Side-chain replacements in a nanobody modelled against a Paraburkholderia DUF2846 protein

A phenylalanine on a loop was the most distinctive residue of the site studied on this DUF2846 domain-containing protein from Paraburkholderia. Near it lay a short helical segment, acidic side chains and a stretch of sheet. All structures and outcomes described here were computed from models of the interface, and none was measured.

Target sequence: MAVATISVAACGATPAERVPFRAVPAERIVKAGYTEPGGGKIAVDVRRERTDNVVVRFRDVLVYVDGERVTDLMNGEYVVFFLSPGVHRLAVSTQFDPVRELQFLVTADPRYTNRASVTFKPDHRVELRRVAQ

Starting nanobody sequence: QVQLQESGGGLVQAGGSLRLSCAASERLSSSSTSGWFRQAPGREREFLAQIKWSGGIAYYAESVKDRTTISRDNAKNTVYLEMNNLNADDTGIYFCAAHDKERSDTYEPNTYWGQGTQVTVSS

Structure prediction before any mutation:
């Protein structure tokens, strides 16, 4: 699809327009074995929250699983990993931020979500957090 | 390892312009992104501009976008920063940085920083 790239200098975010998150294109998955279901693996959703802040919205967020770079996330994208139950290392960086790592317990227990959120702090540093249920 | 060297700093009159260069010691891939930052003493490092080597798409901090241009010369492995209409608040150490995704398979340091060049704006 041809997308007219318009940098909108909005007065803050535009929260009334709920733009769906977009899946990372398959072409940007650079390591096999992390995005394929099966074998008792559990879906783990990692998503990068939208921001209109031009300093950070155009940075690439590099995403690592257990020490390997698997993909990157652009503004408003998500990826679903399929990981075995247990503790994994989820991590992110950008072109200009060092790695931020989260010890992430992947669990089949339906009372808990297997979701992580990537945001940027006001000082423009990247942050990775588990989404609470 | 990639080394970055800034040049073009120094004393500049208020209302004047600066043009900084950042030469890389090795060729960076087309998947690379370069950027410029600055830092005044006791303050956090401030993002100014970034440019993707493929396509030359540039992004700027809002505070400087109207008077700032980042550019690159791929043949010279060099990124430039031009800034016009300088004032005393532009005084600081200016750093270039580069990140090459083709060198970023693991956690290892994958962002290269220059040593910085001092820019001092007098009035």
């Amino acid at each position: 699809m041809a997308v007219a790239t318009i940098s909108v200098a909005a007065c803050g975010a535009t929260p009334a327009e709920r733009v769906p998150f977009r899946a990372v294109p398959a072409e940007r998955i650079v390591k096999a074995g992390y995005t394929e279901p099966g074998g008792g693996k559990i879906a783990v959703d990692v998503r990068r929250e939208r921001t209109d802040n031009v300093v950070v919205r155009f940075r690439d967020v590099l995403v690592y699983v257990d020490g390997e770079r698997v993909t990157d996330l652009m503004n408003g994208e998500y990826v679903v990993f399929f990981l075995s139950p247990g503790v994994h290392r989820l991590a992110v960086s950008t072109q200009f931020d060092p790695v931020r790592e989260l010890q992430f317990l992947v669990t089949a227990d339906p009372r808990y979500t297997n979701r992580a959120s990537v945001t940027f702090k006001p000082d423009h540093r990247v942050e990775l957090r588990r989404v609470a249920q | 390892q990639v080394q970055l060297q800034e040049s073009g700093g120094g004393l500049v009159q208020a209302g004047g312009s600066l043009r900084l260069s950042c030469a890389a010691s090795e060729r960076l891939s087309s998947s690379s992104t370069s950027g410029w930052f600055r830092q005044a003493p006791g303050r956090e490092r401030e993002f100014l501009a970034q440019i993707k080597w493929s396509g030359g798409i540039a992004y700027y901090a809002e505070s400087v976008k109207d008077r700032t241009t980042i550019s690159r010369d791929n043949a010279k492995n060099t990124v430039y920063l031009e800034m016009n209409n300088l004032n005393a608040d532009d005084t600081g150490i200016y750093f270039c940085a580069a990140h090459d995704k083709e060198r970023s398979d693991t956690y290892e340091p994958n962002t290269y920083w220059g040593q910085g060049t001092q820019v001092t704006v007098s009035s």

Numbering runs sequentially along each chain rather than by an antibody scheme. Initially, the target's Phe96 lay against nanobody Phe37, Gln50, Ala97 and Thr111, while CDR2 met the helical segment and CDR3 reached across the sheet. Each round altered the nanobody and was compared with the reference, the best design up to that point.

Round 1 changed Lys101 to His in CDR3, and the variant scored far below the reference. The lysine had formed salt bridges with target Asp60 and Asp72. Histidine is shorter and mostly neutral, which may explain why the model could not place the variant reliably.

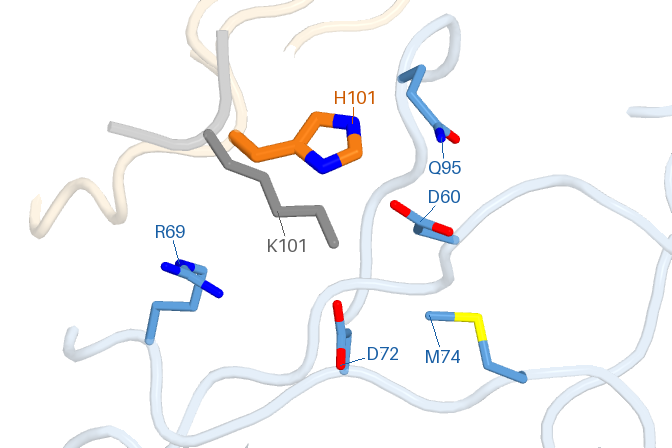
Lys101 to His, overlaid on the earlier design's pose near target Asp60 and Asp72, with the old side chain gray, the new one orange and target residues blue. Each close-up shows one of several predicted models, with close polar atoms joined by dashes; a bond that most other predictions lack is treated as absent in the text.

In round 2, Thr33 to Ser in CDR1 had a negative predicted effect. Threonine had rested against target Gln95, whereas serine only grazed Gln95 and Phe96. The missing methyl group probably loosened the fit.

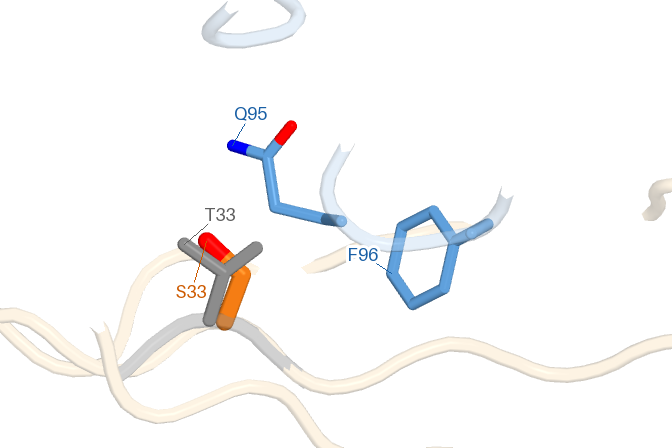
Thr33 to Ser beside target Gln95 and Phe96.

Round 3, Lys101 to Tyr, made the nanobody much less likely to bind, by the model, and left its position uncertain. Like histidine, tyrosine put a ring in place of a flexible, charged chain, suggesting that target Asp60 and Asp72 needed a positive partner.

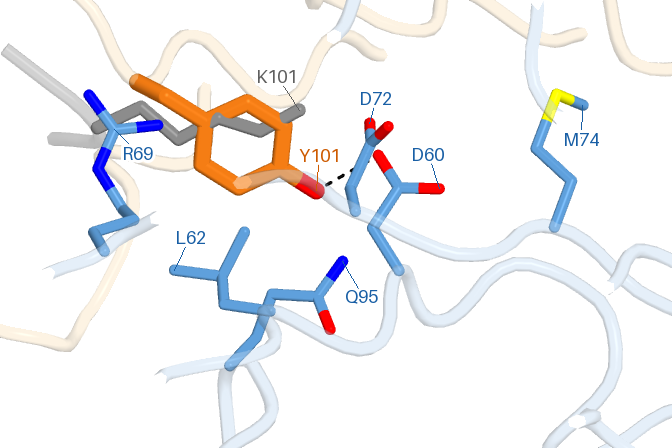
Lys101 to Tyr near target Asp60 and Asp72.

Round 4 combined Tyr59 to Phe in CDR2 with Tyr107 to Ser in CDR3, and scored below the reference. Phe59 preserved the contact with target Phe58. Tyr107 had covered target Tyr64, Gly67, Ala91 and Val99 and hydrogen-bonded to Glu101, but serine made no lasting contact. That loss seemed the likelier cause, although nanobody Thr106 gained contacts with Tyr64 and Gly67, and nanobody Glu44 drew close to the like-charged target Asp123.

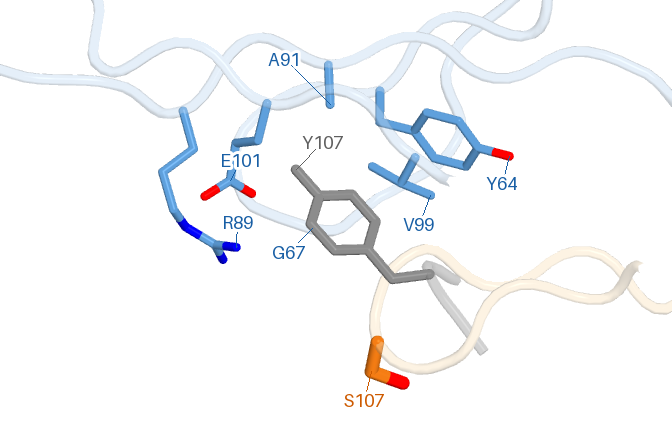
Tyr107 to Ser near target Tyr64, Val99 and Glu101.

For round 5, Ser34 to Gly in CDR1 with Tyr107 to Glu, the predicted effect was strongly negative. No dependable complex emerged. Ser34 had only brushed target Phe96, while glutamate removed the ring at 107 and may have been repelled by target Glu101.

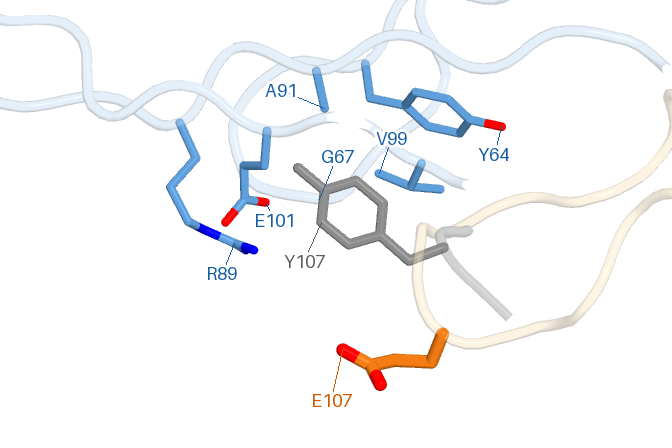
Tyr107 to Glu near target Tyr64, Arg89 and Glu101.

Round 6 paired Ser34 to Asn with Asn110 to Thr in CDR3 and scored below the reference, again without a reliable placement. The original residues had scarcely reached target Phe96 and Tyr64, respectively, so their contacts did not explain the result.

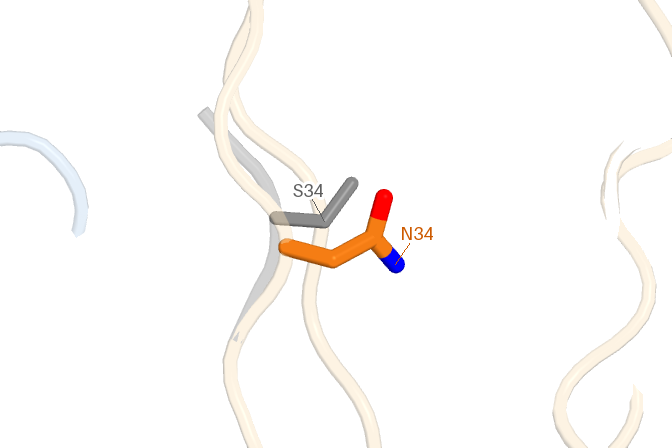
Ser34 to Asn, with no target residue close enough to be drawn.

With Ala97 to Tyr and Tyr107 to Leu, both in CDR3, round 7 was far less likely to bind, by the model, and its arrangement was unresolved. Tyrosine may have crowded target Phe96, which had sat against the small alanine. Leucine, meanwhile, could not reproduce the hydrogen bond from Tyr107 to target Glu101.

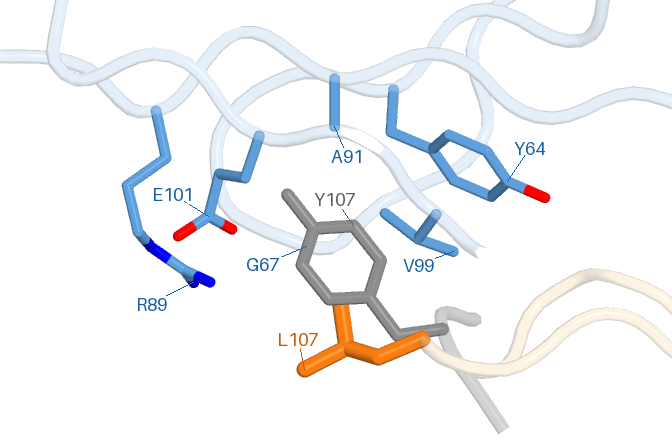
Tyr107 to Leu near target Tyr64, Val99 and Glu101.

Round 8 introduced His99 to Phe and Asn110 to Gln in CDR3 and scored well below the reference. His99 had lain against target Leu62 and Gln95, and Asn110 at the edge of Tyr64. The variant could not be positioned with confidence, and this round alone could not separate the replacements.

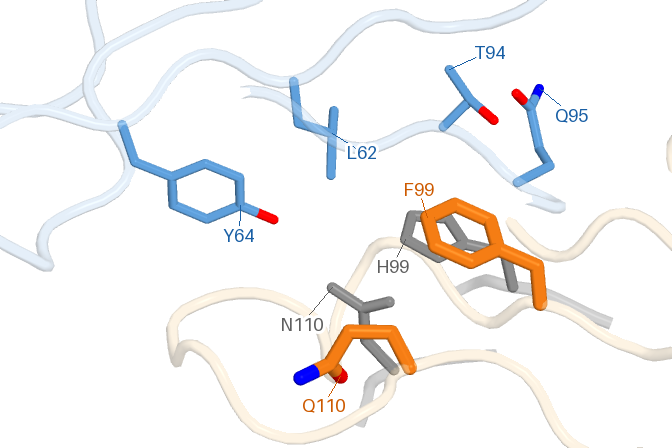
His99 to Phe and Asn110 to Gln near target Leu62, Tyr64 and Gln95.

Round 9 combined His99 to Phe with Glu108 to Pro, also in CDR3, and the predicted effect was positive. Phe99 kept the contacts with target Leu62 and Gln95, its less polar ring plausibly suiting the leucine. Glu108 had made no stable contact, while proline brushed target Val99 and may have stiffened the loop. Nanobody Gln50 gained a hydrogen bond to target Arg59, although Tyr107 lost its packing against Glu101, Thr111 left Phe96, and Glu44 approached Asp123. Both replacements entered the reference. In hindsight, Gln110 was the likelier problem in round 8.

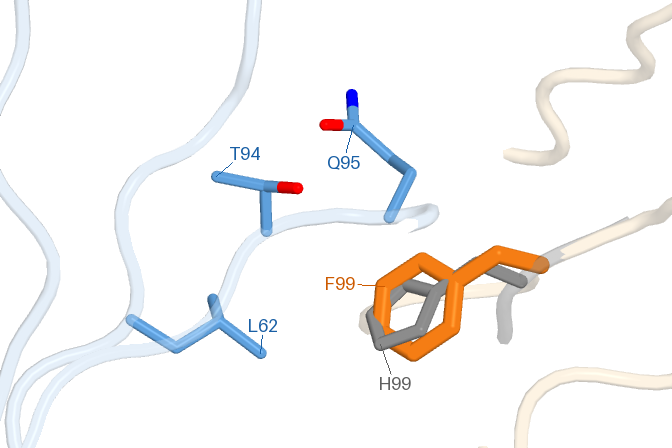
His99 to Phe beside target Leu62, Thr94 and Gln95.

In round 10, Thr33 to Ile with Ala97 to Met scored far below the new reference and gave no trustworthy complex. Both original residues touched target Phe96, and the larger side chains may have taken up the space its ring needed.

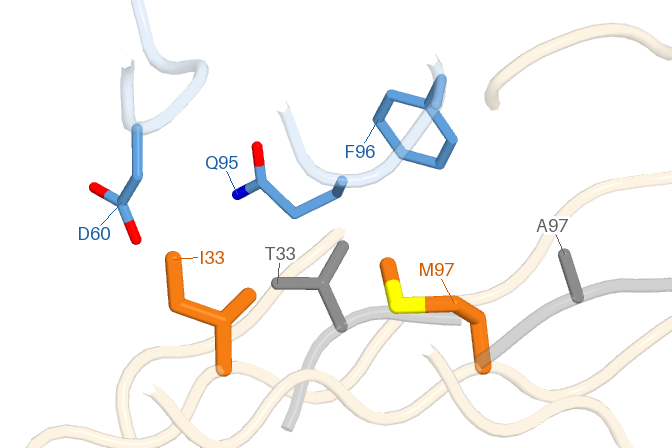
Thr33 to Ile and Ala97 to Met near target Gln95 and Phe96.

Round 11, Tyr59 to Trp with Pro108 to Val, had a large negative predicted effect, leaving the binding mode undefined. Tyr59 had leaned on target Val54 and Phe58, where tryptophan may have been too bulky. Valine also removed any stiffening supplied by the proline.

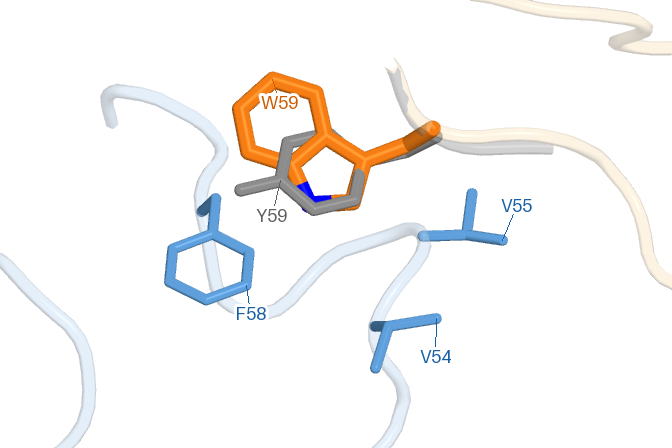
Tyr59 to Trp near target Val54, Val55 and Phe58.

Phe99 to Leu and Thr106 to Asn, in round 12, made binding much less likely, by the model. No convincing placement was found. Thr106 had only skimmed target Tyr64, but histidine and phenylalanine at 99 had both lain against Leu62 and Gln95, hinting that a flat ring mattered there.

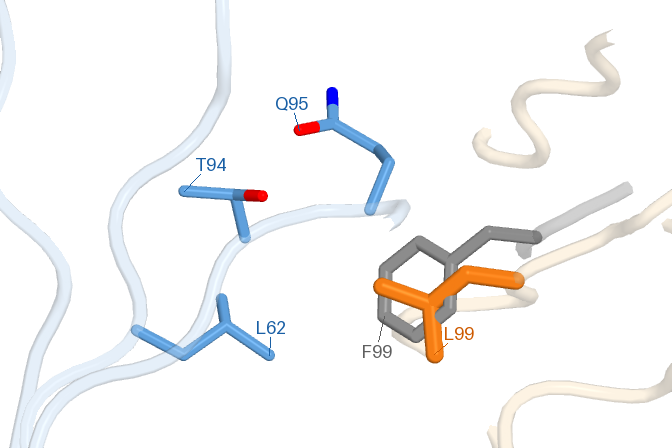
Phe99 to Leu near target Leu62 and Gln95.

Round 13 changed Pro109 to Gly and Thr111 to Val in CDR3, and scored far below the reference, with no settled complex. Proline had contacted target Tyr64 and Ser93, and threonine had hydrogen-bonded to the backbone of Gln95. Glycine adds flexibility and valine lacks a hydroxyl, so either could have been responsible.

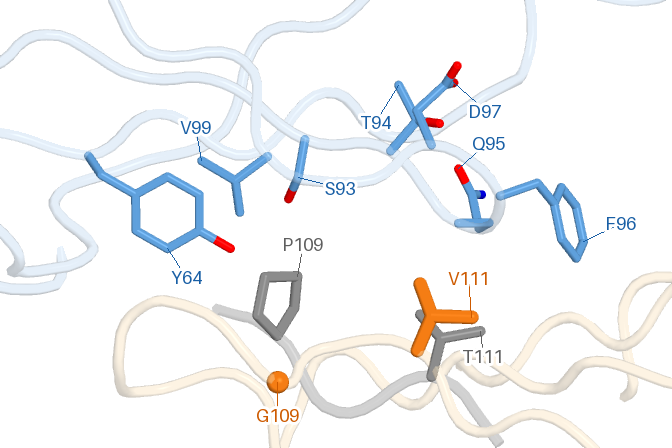
Pro109 to Gly and Thr111 to Val near target Tyr64, Ser93 and Gln95.

Round 14, Asp105 to Trp in CDR3, scored above the reference. The aspartate had paired with target Lys31 in the starting design but by now had no persistent partner. Tryptophan lay against target Val30 and Arg69, its broad ring apparently suiting the valine and the long arginine side chain. Nanobody Lys101 also gained a backbone hydrogen bond to Arg69, and Pro109 reached Val99. Trp105 was carried forward.

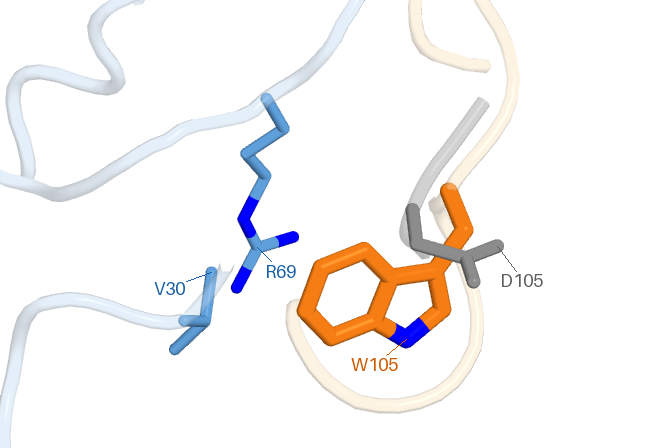
Asp105 to Trp beside target Val30 and Arg69.

The predicted effect of round 15, Thr33 to Tyr with Ala97 to Trp, was strongly negative, and the nanobody could not be reliably placed. Thr33 had touched target Gln95 and Phe96, and Ala97 had touched Phe96. As in rounds 7 and 10, added bulk probably crowded that ring.

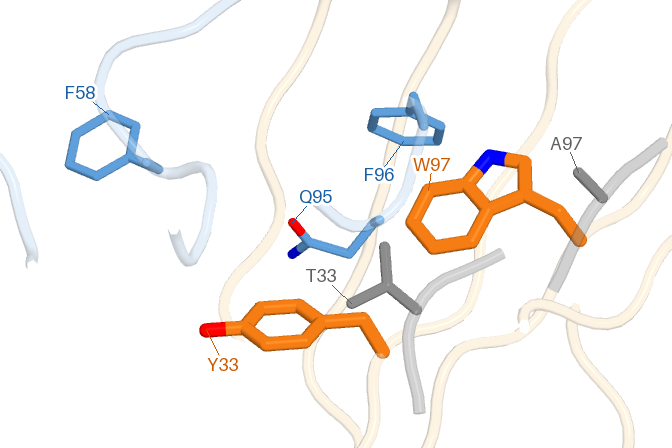
Thr33 to Tyr and Ala97 to Trp near target Phe58, Gln95 and Phe96.

Round 16 joined Lys52 to Val in CDR2 with Ser104 to Trp in CDR3 and was far less likely to bind, by the model. Lys52, initially salt-bridged to target Asp60, now only grazed it and Phe58, while Ser104 made a backbone hydrogen bond to Arg69. Lost charge or added bulk may have contributed, but the variant gave no clear structure to examine.

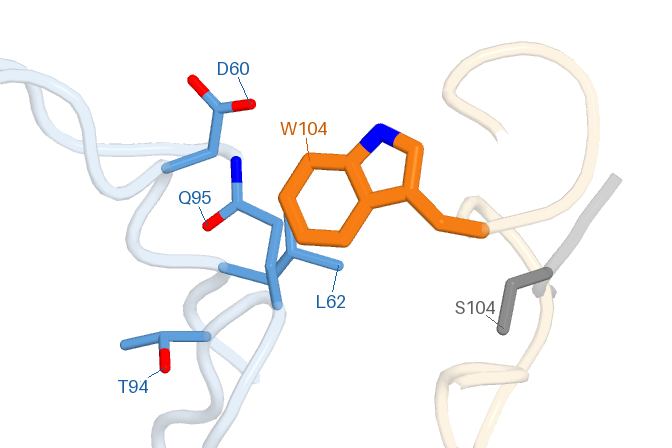
Ser104 to Trp near target Asp60, Leu62 and Gln95.

Round 17, Tyr59 to Ile with Ser104 to Asp, scored far above the reference. Tyrosine had contacted target Val54 and Phe58, whereas isoleucine met Val55 and Phe58, perhaps fitting this hydrophobic patch more snugly. Asp104 lost the serine's bond to Arg69 and had no regular partner. Nanobody Trp105 gained contacts with target Leu62 and Tyr64, and Lys101 packed against Asp72. Contacts lapsed between Thr33 and Gln95, the Lys101 backbone and Arg69, and Tyr107 and Ala91. Both replacements were kept, though neither was tested alone.

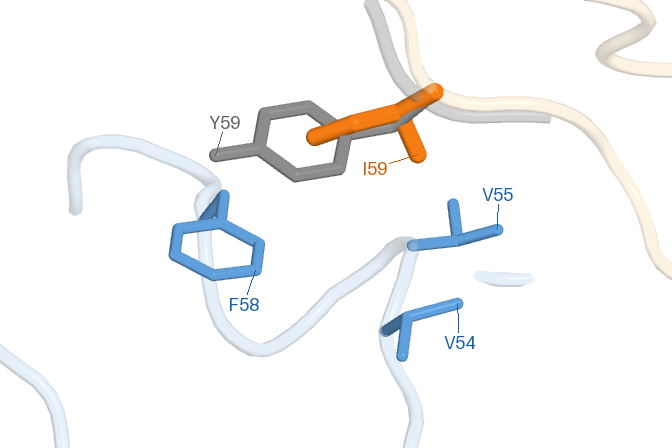
Tyr59 to Ile beside target Val54, Val55 and Phe58.

This variant was the best overall, scoring far above the start with a confidently predicted interface. It carried Ile59, Phe99, Asp104, Trp105 and Pro108.

Final nanobody sequence: QVQLQESGGGLVQAGGSLRLSCAASERLSSSSTSGWFRQAPGREREFLAQIKWSGGIAIYAESVKDRTTISRDNAKNTVYLEMNNLNADDTGIYFCAAFDKERDWTYPPNTYWGQGTQVTVSS

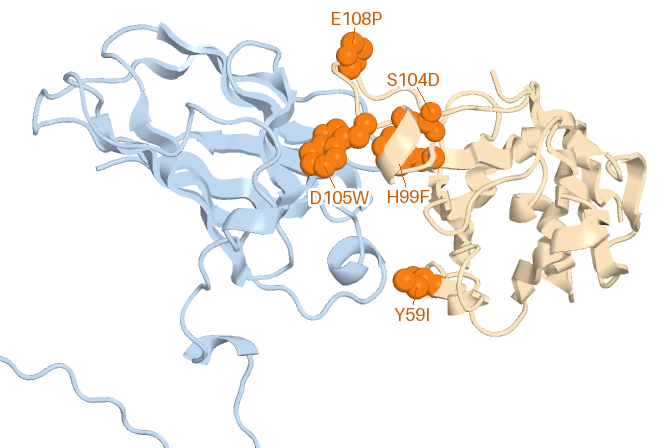
The final complex, with the target pale blue, the nanobody pale orange and side chains differing from the start as orange spheres.

The predictions favored a close fit around target Phe96, formed by nanobody Phe37, Gln50 and the small Thr33 and Ala97, with the Thr111 hydroxyl bonded to the neighbouring Gln95 backbone. Target Asp60 and Asp72 called for a long, positive side chain at nanobody position 101. Across the sheet, the model preferred aromatic residues: Phe99 against target Leu62, Trp105 over Val30, Leu62, Tyr64 and Arg69, and Tyr107 against Tyr64 and Val99, hydrogen-bonded to Arg89 and Glu101. The best design also covered target Val55 with Phe47 and Ile59, and kept prolines at 108 and 109. The predictions argued against removing the charge at 101 or trimming Thr33 and, less certainly because those replacements came in pairs, against enlarging 33 or 97, losing the rings at 99 or 107, or placing tryptophan at 59 or 104.